An arginine on a helix of this Hymenobacter thiol-disulfide isomerase/thioredoxin sat at the center of the binding site, surrounded by tyrosines and aspartates from an antibody Fv. Nothing here was measured: the structures and binding effects were all computational predictions.

Target sequence: MPVTKATDADFQQLLQDNEKVVVKYYADWCGNCRLFSPKFKRLAEAHEGIAFLDVNAETSPEARKLASVTNLPFFAVFRNGELVETVAASKEEAVASLISRLN

Starting Fv: VH: QVQLVQSGAEVKKPGASVKVSCKASGYTFTYYYLHWVRQAPGQGLEWIGYINTDDGEAYYNQKFKNRVTMTRDTSTSTAYMELSRLRSEDTAVYYCARDTVIEDVDVLVMDIWGQGTTLTVSS VL: DIQMTQSPSSLSASVGDRVTITCKASQSIYNGENNILNWYQQKPGKAPKLLIYAASSLASGVPSRFSGSGSGTDFTLTISPVQAEDFATYYCQQDFNMPATFGAGTKLELK

Structure prediction before any mutation:
């Protein structure tokens, strides 16, 4: 599935419309975020039935608050609109492990 | 061959605008971000910003805020940097550079550079 | 912004010498796995050429007389032995956080 850019305008609706959601929080100044972008795309292609969202943490403060974002890139998984788990990580394997918590 | 070829030298007056092009060949244009970097005469290198060539999203050094715009045309594999309200201090060589992942160490580098575009801003 | 302080600003050497150039970042540029520090060589009228990435890894086609070391905030480029074609200016650069920033450069002049 393609990665969807989400903002404060549509973030809550996307969480409500999708049973399983993975969010990558990024900022344009963040080199590790730029590095992770293709890894996140590969993860999205590997996980059918899960919505993958990119959220710019600098321009979407309300979406940022819902996951208590710390260091970037930051990842959160939501089930039925509720936060399940988070990780601040630069490694694809750590994010894949996080995604498995949606089972 | 992988290369970036830039547009030719420009001479401008203060207050004008300039648009520099950077044409990519030998690789898939939308797979790599592009940086813009400048170098004033006798001075070091200064980062201006980058563009995501796939979606067109750009990020600028705040030093250039409201004066720089980066765009691209995926049909011609060409990136553009426009600098407005030019000052004599903008006299420099402007480079584009490809942002590449080095997979075995998982880092990003500027590995391929354009030949540079000389901009002279004078009265 | 991360400031990159490079020294010396210039130095002279003979062919066969060992030279060392230092670069100090104003804060750590270690991302948890790699130091995001690059070295470039620039000859007059030419674009920069990547020499070293991740502080110590040689770019493709770069001779082994170039080496990089260091971690955290303190980094070193070593050229040994210096060859005539090494006459150039050398820049360190961090890409850990944007804006990407460069050292002021070190001009290597052959005696």
């Amino acid at each position: 599935m393609p990665v969807t850019k989400a903002t404060d305008a549509d973030f809550q609706q996307l969480l409500q419309d999708n049973e399983k959601v993975v969010v990558k929080y990024y900022a344009d100044w963040c080199g590790n975020c730029r590095l992770f972008s293709p890894k996140f795309k590969r993860l999205a292609e590997a996980h059918e039935g899960i919505a993958f969202l990119d959220v710019n943490a600098e321009t979407s403060p309300e979406a940022r608050k819902l996951a208590s974002v710390t260091n970037l890139p930051f990842f959160a998984v939501f089930r039925n609109g509720e936060l399940v788990e988070t990780v601040a990580a630069s490694k694809e394997e750590a994010v894949a492990s996080l995604i498995s918590r949606l089972n | 061959q992988v290369q970036l070829v830039q547009s030719g030298a420009e001479v401008k007056k203060p207050g004008a605008s300039v648009k520099v092009s950077c044409k990519a060949s030998g690789y898939t244009f939308t797979y790599y971000y592009l940086h813009w970097v400048r170098q004033a005469p006798g001075q070091g290198l200064e980062w201006i910003g980058y563009i995501n060539t796939d979606d067109g999203e750009a990020y600028y050094n705040q030093k250039f805020k409201n004066r720089v715009t980066m765009t691209r045309d995926t049909s011609t594999s060409t990136a553009y940097m426009e600098l407005s309200r030019l000052r004599s201090e903008d006299t420099a060589v402007y480079y584009c550079a490809r942002d590449t992942v080095i997979e075995d160490v998982d880092v990003l580098v500027m590995d391929i550079w354009g030949q540079g575009t000389t901009l002279t801003v004078s009265s | 912004d991360i400031q990159m302080t490079q020294s010396p600003s210039s130095l002279s050497a003979s062919v066969g010498d060992r030279v060392t150039i230092t670069c100090k970042a104003s804060q750590s540029i270690y991302n948890g796995e790699n130091n995001i520090l690059n070295w470039y060589q620039q000859k007059p009228g030419k674009a920069p050429k990547l020499l070293i990435y991740a502080a110590s890894s040689l770019a493709s086609g770069v001779p082994s007389r170039f080496s990089g070391s260091g971690s955290g905030t303190d980094f070193t480029l070593t050229i040994s032995p210096v060859q005539a074609e090494d006459f150039a200016t050398y820049y360190c650069q961090q890409d850990f956080n944007m804006p990407a920033t460069f050292g002021a450069g070190t001009k290597l002049e052959l005696k």

Antibody residues carry HC (heavy chain) or LC (light chain) and are numbered sequentially along each chain. Residues without a prefix belong to the target.

In the starting model, that arginine, R34, formed salt bridges with HC D99 and LC D95 and lay against HC Y33, HC Y50, HC L108 and LC M98. The Fv also covered D28, W29 and L35, while acidic side chains reached K5, K39 and K91. Each mutant was built on and compared with the incumbent, the best design up to that point.

## Mutant 1: LC 97

The edit was N to P at LC position 97, where the asparagine had rested against W29. Predicted affinity was far higher, and this mutant became the incumbent. Proline made no stable target contact, but HC Y31 and HC Y32 reached P38 and HC Y50 hydrogen-bonded to R34, while LC hydrogen bonds to G31 and N32 disappeared. Proline restricts the backbone, so it may have acted through loop shape.

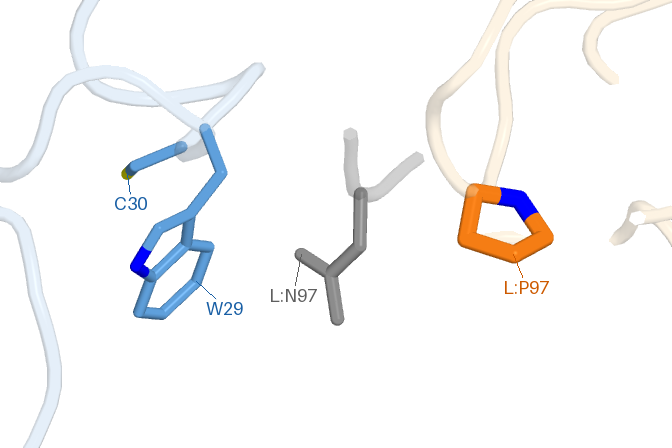
N to P at LC 97 beside W29 and C30, with the old side chain gray, the new one orange and target residues blue. In every panel, a dashed line is a polar contact in that particular model; the text goes by what most predictions agree on, which may be fewer bonds.

## Mutant 2: HC 57 and 101

E to H at HC position 57 came with V to I at HC position 101. The glutamate had paired with K5 and hydrogen-bonded to Y26 and N56, though close to the negative D28; the valine had touched L35. The pair ranked worse. Histidine only grazed D28 and isoleucine stayed on L35, so the lost polar network was a plausible cost.

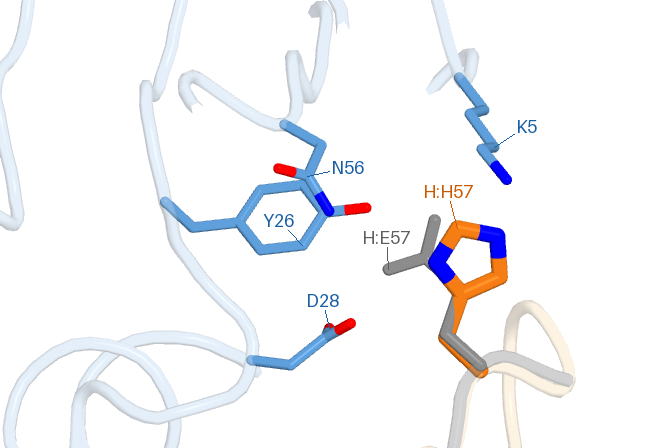
E to H at HC 57, with K5, Y26, D28 and N56.

## Mutant 3: HC 50 and 54, LC 31

This combined Y to R at HC position 50, D to G at HC position 54 and N to D at LC position 31. The tyrosine had hydrogen-bonded to R34 and the D28 backbone, the aspartate had paired with K41, and the asparagine had no regular partner. The modelled interface deteriorated sharply, leaving no reliable pose. Repulsion between the new arginine and R34 was one possible cause.

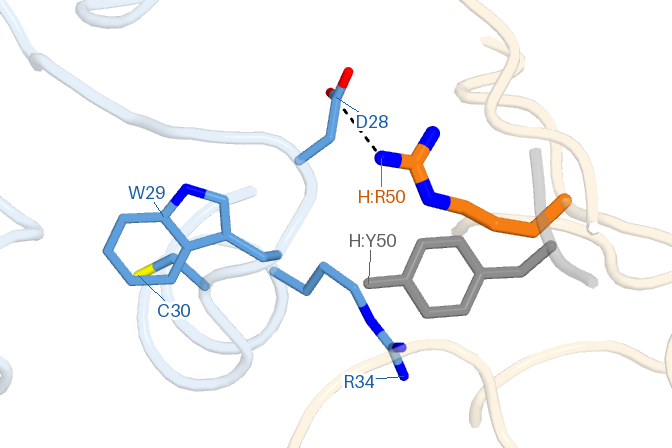
Y to R at HC 50, with D28, W29, C30 and R34.

## Mutant 4: HC 57, LC 96 and 97

E to H at HC position 57 returned, now with F to L at LC position 96 and P to I at LC position 97. Of the old residues, only the glutamate had consistently engaged the target, around K5, Y26, D28 and N56. This mutant ranked better, and all three edits were carried forward.

Histidine now hydrogen-bonded to D28, LC L96 made a backbone hydrogen bond with G31, and LC I97 brushed W29. HC Y59 regained D28 and LC N31 regained N32, although HC Y31 lost its contacts. Replacing a repulsion at D28 with a hydrogen bond probably helped, but mutant 2 suggested that this depended on the accompanying edits.

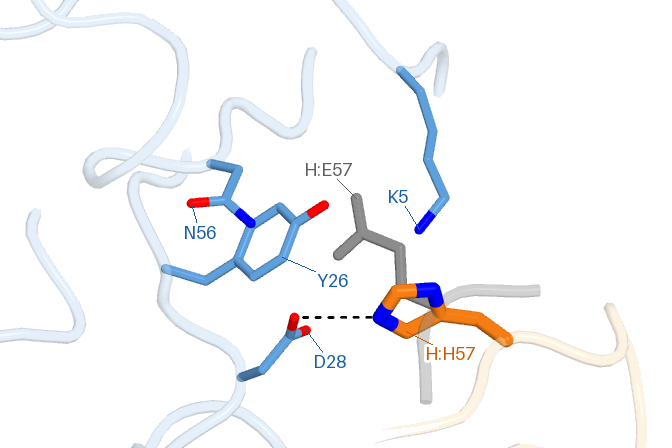
E to H at HC 57, shown among K5, Y26, D28 and N56.

## Mutant 5: HC 33

Y to F at HC position 33 removed the hydroxyl from a ring lying against R34. Predicted affinity was essentially unchanged, and the incumbent stayed. Phenylalanine made the same contact, suggesting that the hydroxyl contributed little.

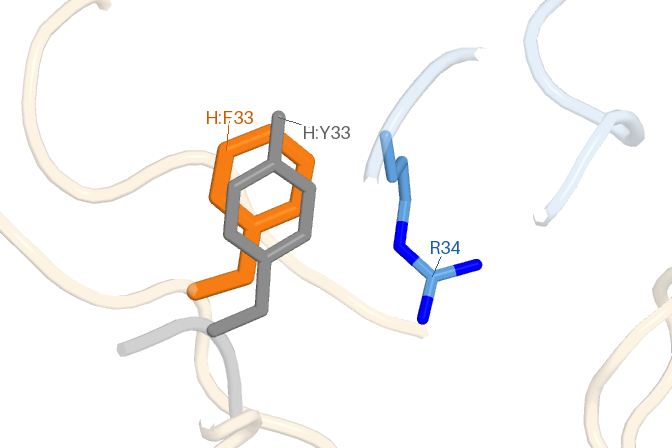
Y to F at HC 33, beside R34.

## Mutant 6: HC 57

H to F at HC position 57 replaced the ring that touched and hydrogen-bonded to D28. The edit was computed to be strongly unfavorable. Phenylalanine still lay against D28 but could not hydrogen-bond, probably leaving the carboxylate partly covered and short of a polar partner.

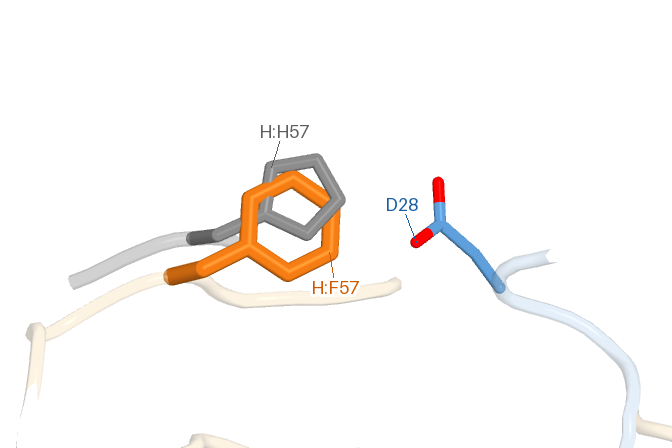
H to F at HC 57, beside D28.

## Mutant 7: HC 33 and 59, LC 98

The edits were Y to E at HC position 33, Y to F at HC position 59 and M to R at LC position 98. HC Y33 had touched R34, HC Y59 had covered D28 and W29, and LC M98 had held W29. The combination ranked far worse. Glutamate gained a salt bridge to R34, but the new arginine put positive charge nearby, and R34 lost both LC D95 and HC Y50. That disruption likely outweighed the new pairing.

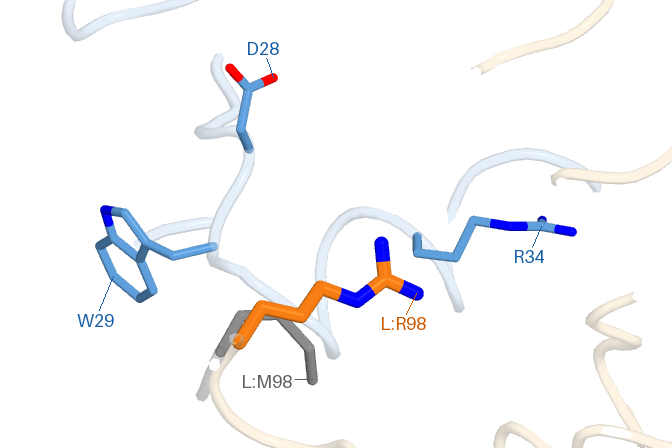
M to R at LC 98, with D28, W29 and R34.

## Mutant 8: HC 105 and 107, LC 98

V to E at HC position 105 and V to L at HC position 107 accompanied M to F at LC position 98. The valines had offered only a glancing contact, from HC V107 to L35, while methionine had held W29. Predicted affinity was lower. Phenylalanine kept W29 and added G31, but R34 again lost LC D95 and HC Y50, and LC E33 parted from K91. The bulkier ring may have displaced its neighbors.

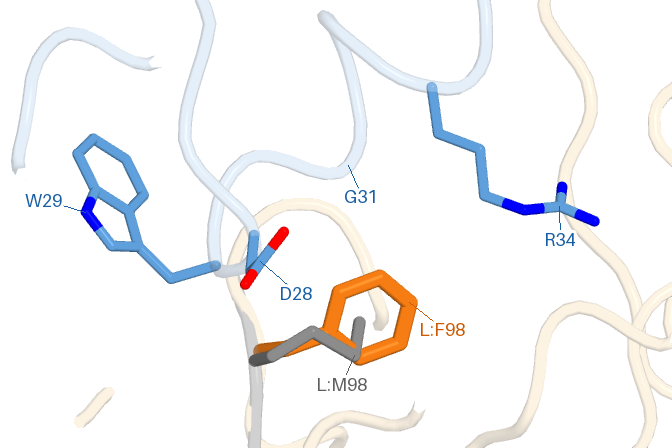
M to F at LC 98, with D28, W29, G31 and R34.

## Mutant 9: HC 54 and 106, LC 31

Here the edits were D to N at HC position 54, D to F at HC position 106 and N to I at LC position 31. The old residues had, respectively, grazed K41, paired with K39 and hydrogen-bonded to N32. The set was computed to be highly unfavorable, and the Fv could not be placed with confidence. Losing polar partners for K39 and N32 may have been responsible.

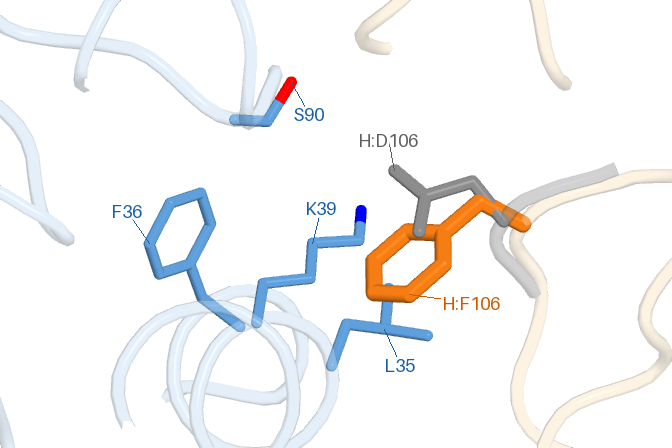
D to F at HC 106, laid onto the earlier design's pose, with L35, F36, K39 and S90.

## Mutant 10: LC 96 and 97

L to Q at LC position 96 was paired with I to F at LC position 97. Leucine had bonded to G31 through its backbone, and isoleucine had skimmed W29. The ranking hardly moved, so neither edit was kept. Glutamine preserved the backbone bond and hydrogen-bonded to N32, while phenylalanine settled against W29. Those gains may have been offset as LC N31 lost a hydrogen bond to N32 and HC E103 its salt bridge to R42.

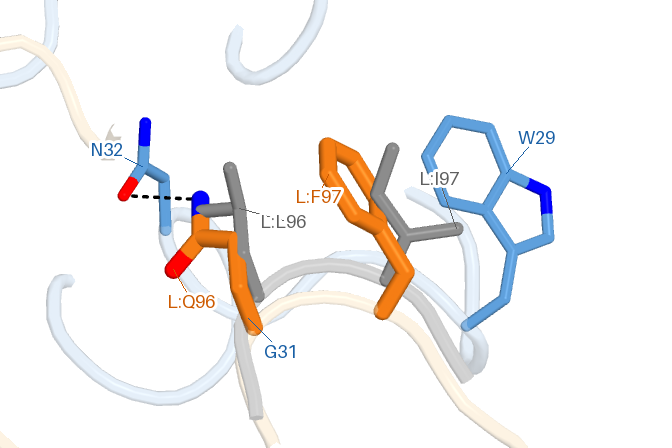
L to Q at LC 96 and I to F at LC 97, with W29, G31 and N32.

## Mutant 11: HC 33, LC 97

Y to H at HC position 33 and I to Q at LC position 97 changed a ring on R34 and a side chain at the edge of W29. Predicted affinity was much lower. Histidine still met R34 and glutamine lay against W29, so the contacts did not explain the drop.

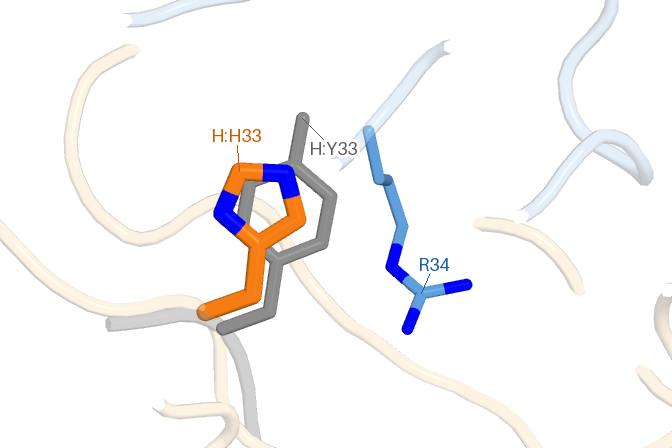
Y to H at HC 33, beside R34.

## Mutant 12: HC 59

Y to K at HC position 59 replaced the ring covering D28 and W29. This mutant ranked far worse and had no dependable pose. Although lysine could in principle pair with D28, a flexible charged chain was probably a poor substitute for a flat aromatic surface beside W29.

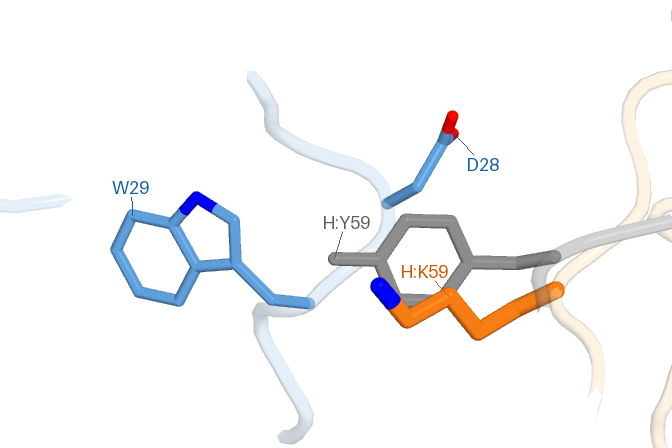
Y to K at HC 59, with D28 and W29.

## Mutant 13: HC 107 and 108, LC 95

This mutant carried V to I at HC position 107, L to N at HC position 108 and D to I at LC position 95. Valine had grazed L35, leucine had spanned G31, R34 and L35, and aspartate had paired with R34. The modelled interface deteriorated badly. HC I107 remained marginal, HC N108 kept only L35, and LC I95 scarcely reached G31 and R34. Taking both packing and a countercharge from R34 was the likely problem.

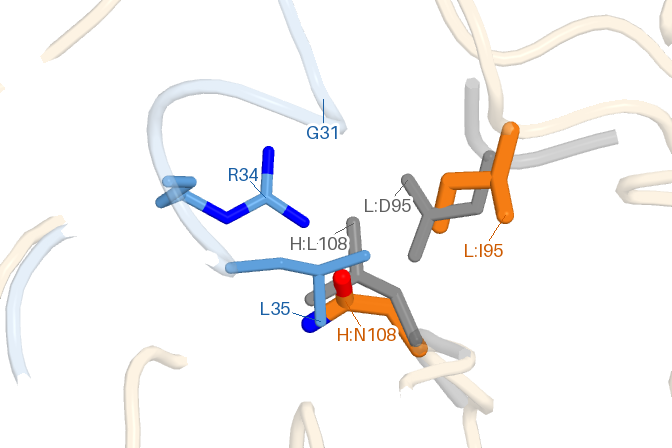
L to N at HC 108 and D to I at LC 95, with G31, R34 and L35.

## Mutant 14: HC 57, LC 96 and 100

Two reversions, H to E at HC position 57 and L to F at LC position 96, joined A to L at LC position 100. Histidine had bonded to D28 and the leucine backbone to G31; alanine had no lasting contact. Predicted affinity was far lower. Glutamate recovered K5, but the D28 and G31 bonds vanished, and LC L100 only brushed R34. The lost bonds may have mattered, though crowding by the new leucine could not be excluded.

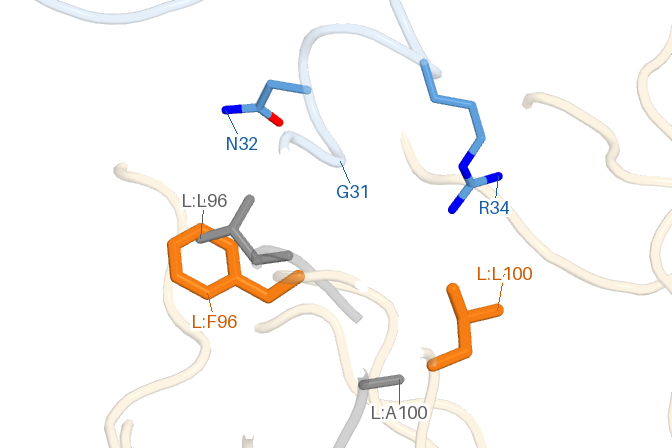
L to F at LC 96 and A to L at LC 100, with G31, N32 and R34.

## Mutant 15: LC 31

N to H at LC position 31 altered a residue that hydrogen-bonded to N32 through both backbone and side chain. The edit was computed to be unfavorable. Histidine kept a side-chain bond and pressed against N32 and S90, but the backbone bond was gone, perhaps because the larger ring held the loop away.

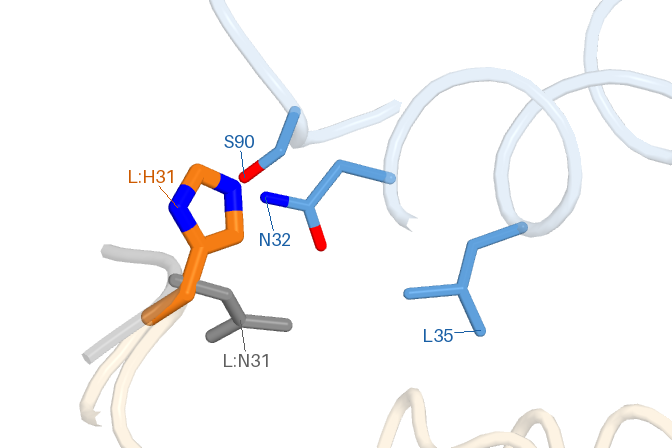
N to H at LC 31, with N32, L35 and S90.

## Mutant 16: HC 59, LC 96

Y to K at HC position 59 reappeared with L to Y at LC position 96. The old tyrosine had covered D28 and W29, and the leucine backbone had bonded to G31. The pair ranked much worse, with no trustworthy binding geometry. Lysine alone had done the same in mutant 12, so little could be inferred about LC Y96.

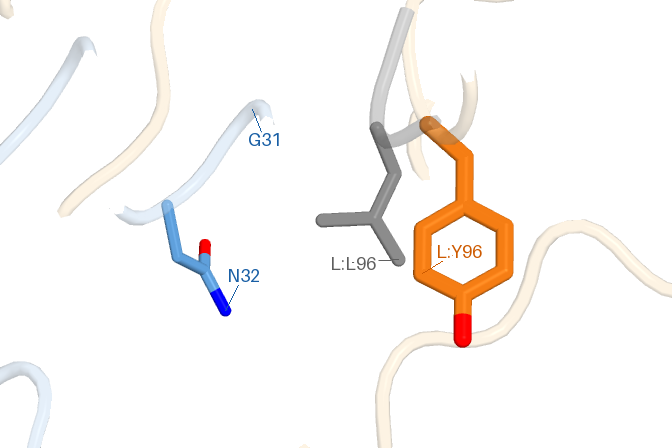
L to Y at LC 96, with G31 and N32.

## Mutant 17: HC 101, LC 59

V to I at HC position 101 was combined with A to Q at LC position 59. Valine had touched L35, while alanine had no persistent target contact. The modelled interface improved, and both edits entered the incumbent. Isoleucine reached P38 as well as L35, whereas glutamine stayed off the target. Added nonpolar contact was the simplest explanation, although the edit was never tested alone and had not reached P38 in mutant 2.

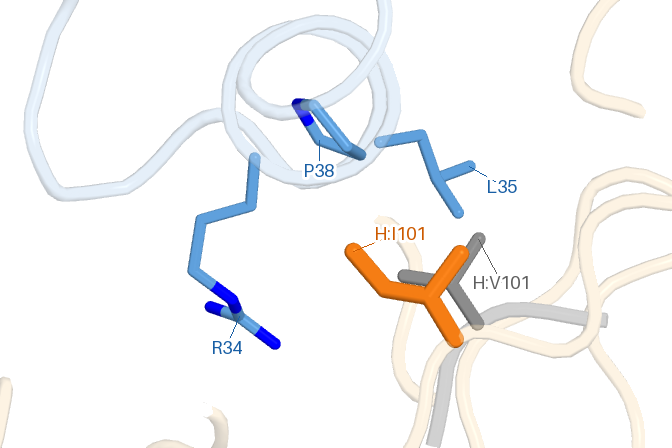
V to I at HC 101, with R34, L35 and P38.

## Mutant 18: HC 108

L to S at HC position 108 shortened the side chain spanning G31, R34 and L35. Predicted affinity was lower. Serine only skimmed L35, HC Y50 slipped off R34, and LC N31 lost its backbone bond to N32. HC I101 picked up R34 and HC D106 picked up L35, apparently without making up for the missing leucine.

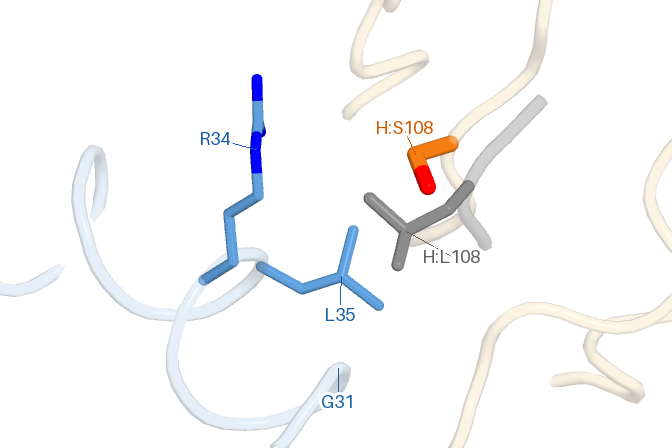
L to S at HC 108, with G31, R34 and L35.

## The overall best and what the predictions favor

Mutant 17 was the best design, ranking far better than the start and with a confidently predicted interface. It differed from the start by HC H57, HC I101, LC Q59, LC L96 and LC I97.

Final Fv: VH: QVQLVQSGAEVKKPGASVKVSCKASGYTFTYYYLHWVRQAPGQGLEWIGYINTDDGHAYYNQKFKNRVTMTRDTSTSTAYMELSRLRSEDTAVYYCARDTIIEDVDVLVMDIWGQGTTLTVSS VL: DIQMTQSPSSLSASVGDRVTITCKASQSIYNGENNILNWYQQKPGKAPKLLIYAASSLQSGVPSRFSGSGSGTDFTLTISPVQAEDFATYYCQQDLIMPATFGAGTKLELK

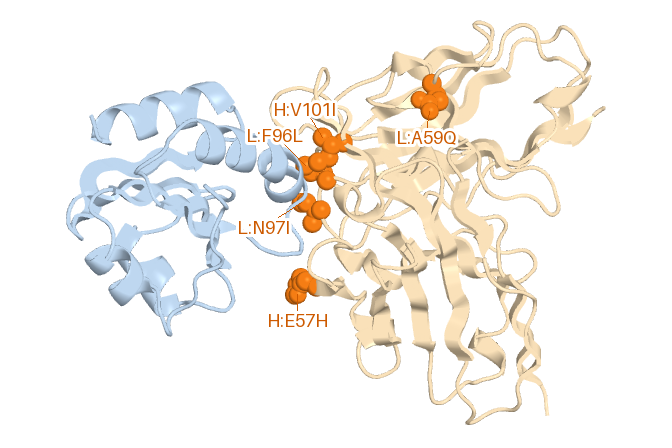
The final complex, with the target pale blue, the binder pale orange and side chains that differ from the start as orange spheres.

The predictions favored enclosing R34 with aromatic, aliphatic and acidic groups: tyrosine or phenylalanine at HC 33, tyrosine at HC 50, leucine at HC 108 and the never-edited HC D99. Mutants that lost the LC D95 salt bridge ranked worse, although all carried several edits and the final model lacked that bridge too. Along the same helix, L35 and P38 suited a nonpolar side chain such as HC I101.

At D28 and W29, the models preferred a hydrogen-bonding histidine at HC 57, an aromatic ring at HC 59 and methionine at LC 98. Backbone hydrogen bonds from LC 31, LC 96 and LC 98 held N32, G31 and W29, with a compact asparagine favored at LC 31 and some side-chain freedom at LC 96 and LC 97. Around the rim, HC E103, HC D106 and LC E33 matched R42, K39 and K91.

The predictions argued against positive charge near R34, lysine at HC 59, a nonpolar ring at HC 57 and a small polar residue at HC 108. They also gave no reward for extra contacts at LC 31 or LC 98 that came at the expense of existing polar ones.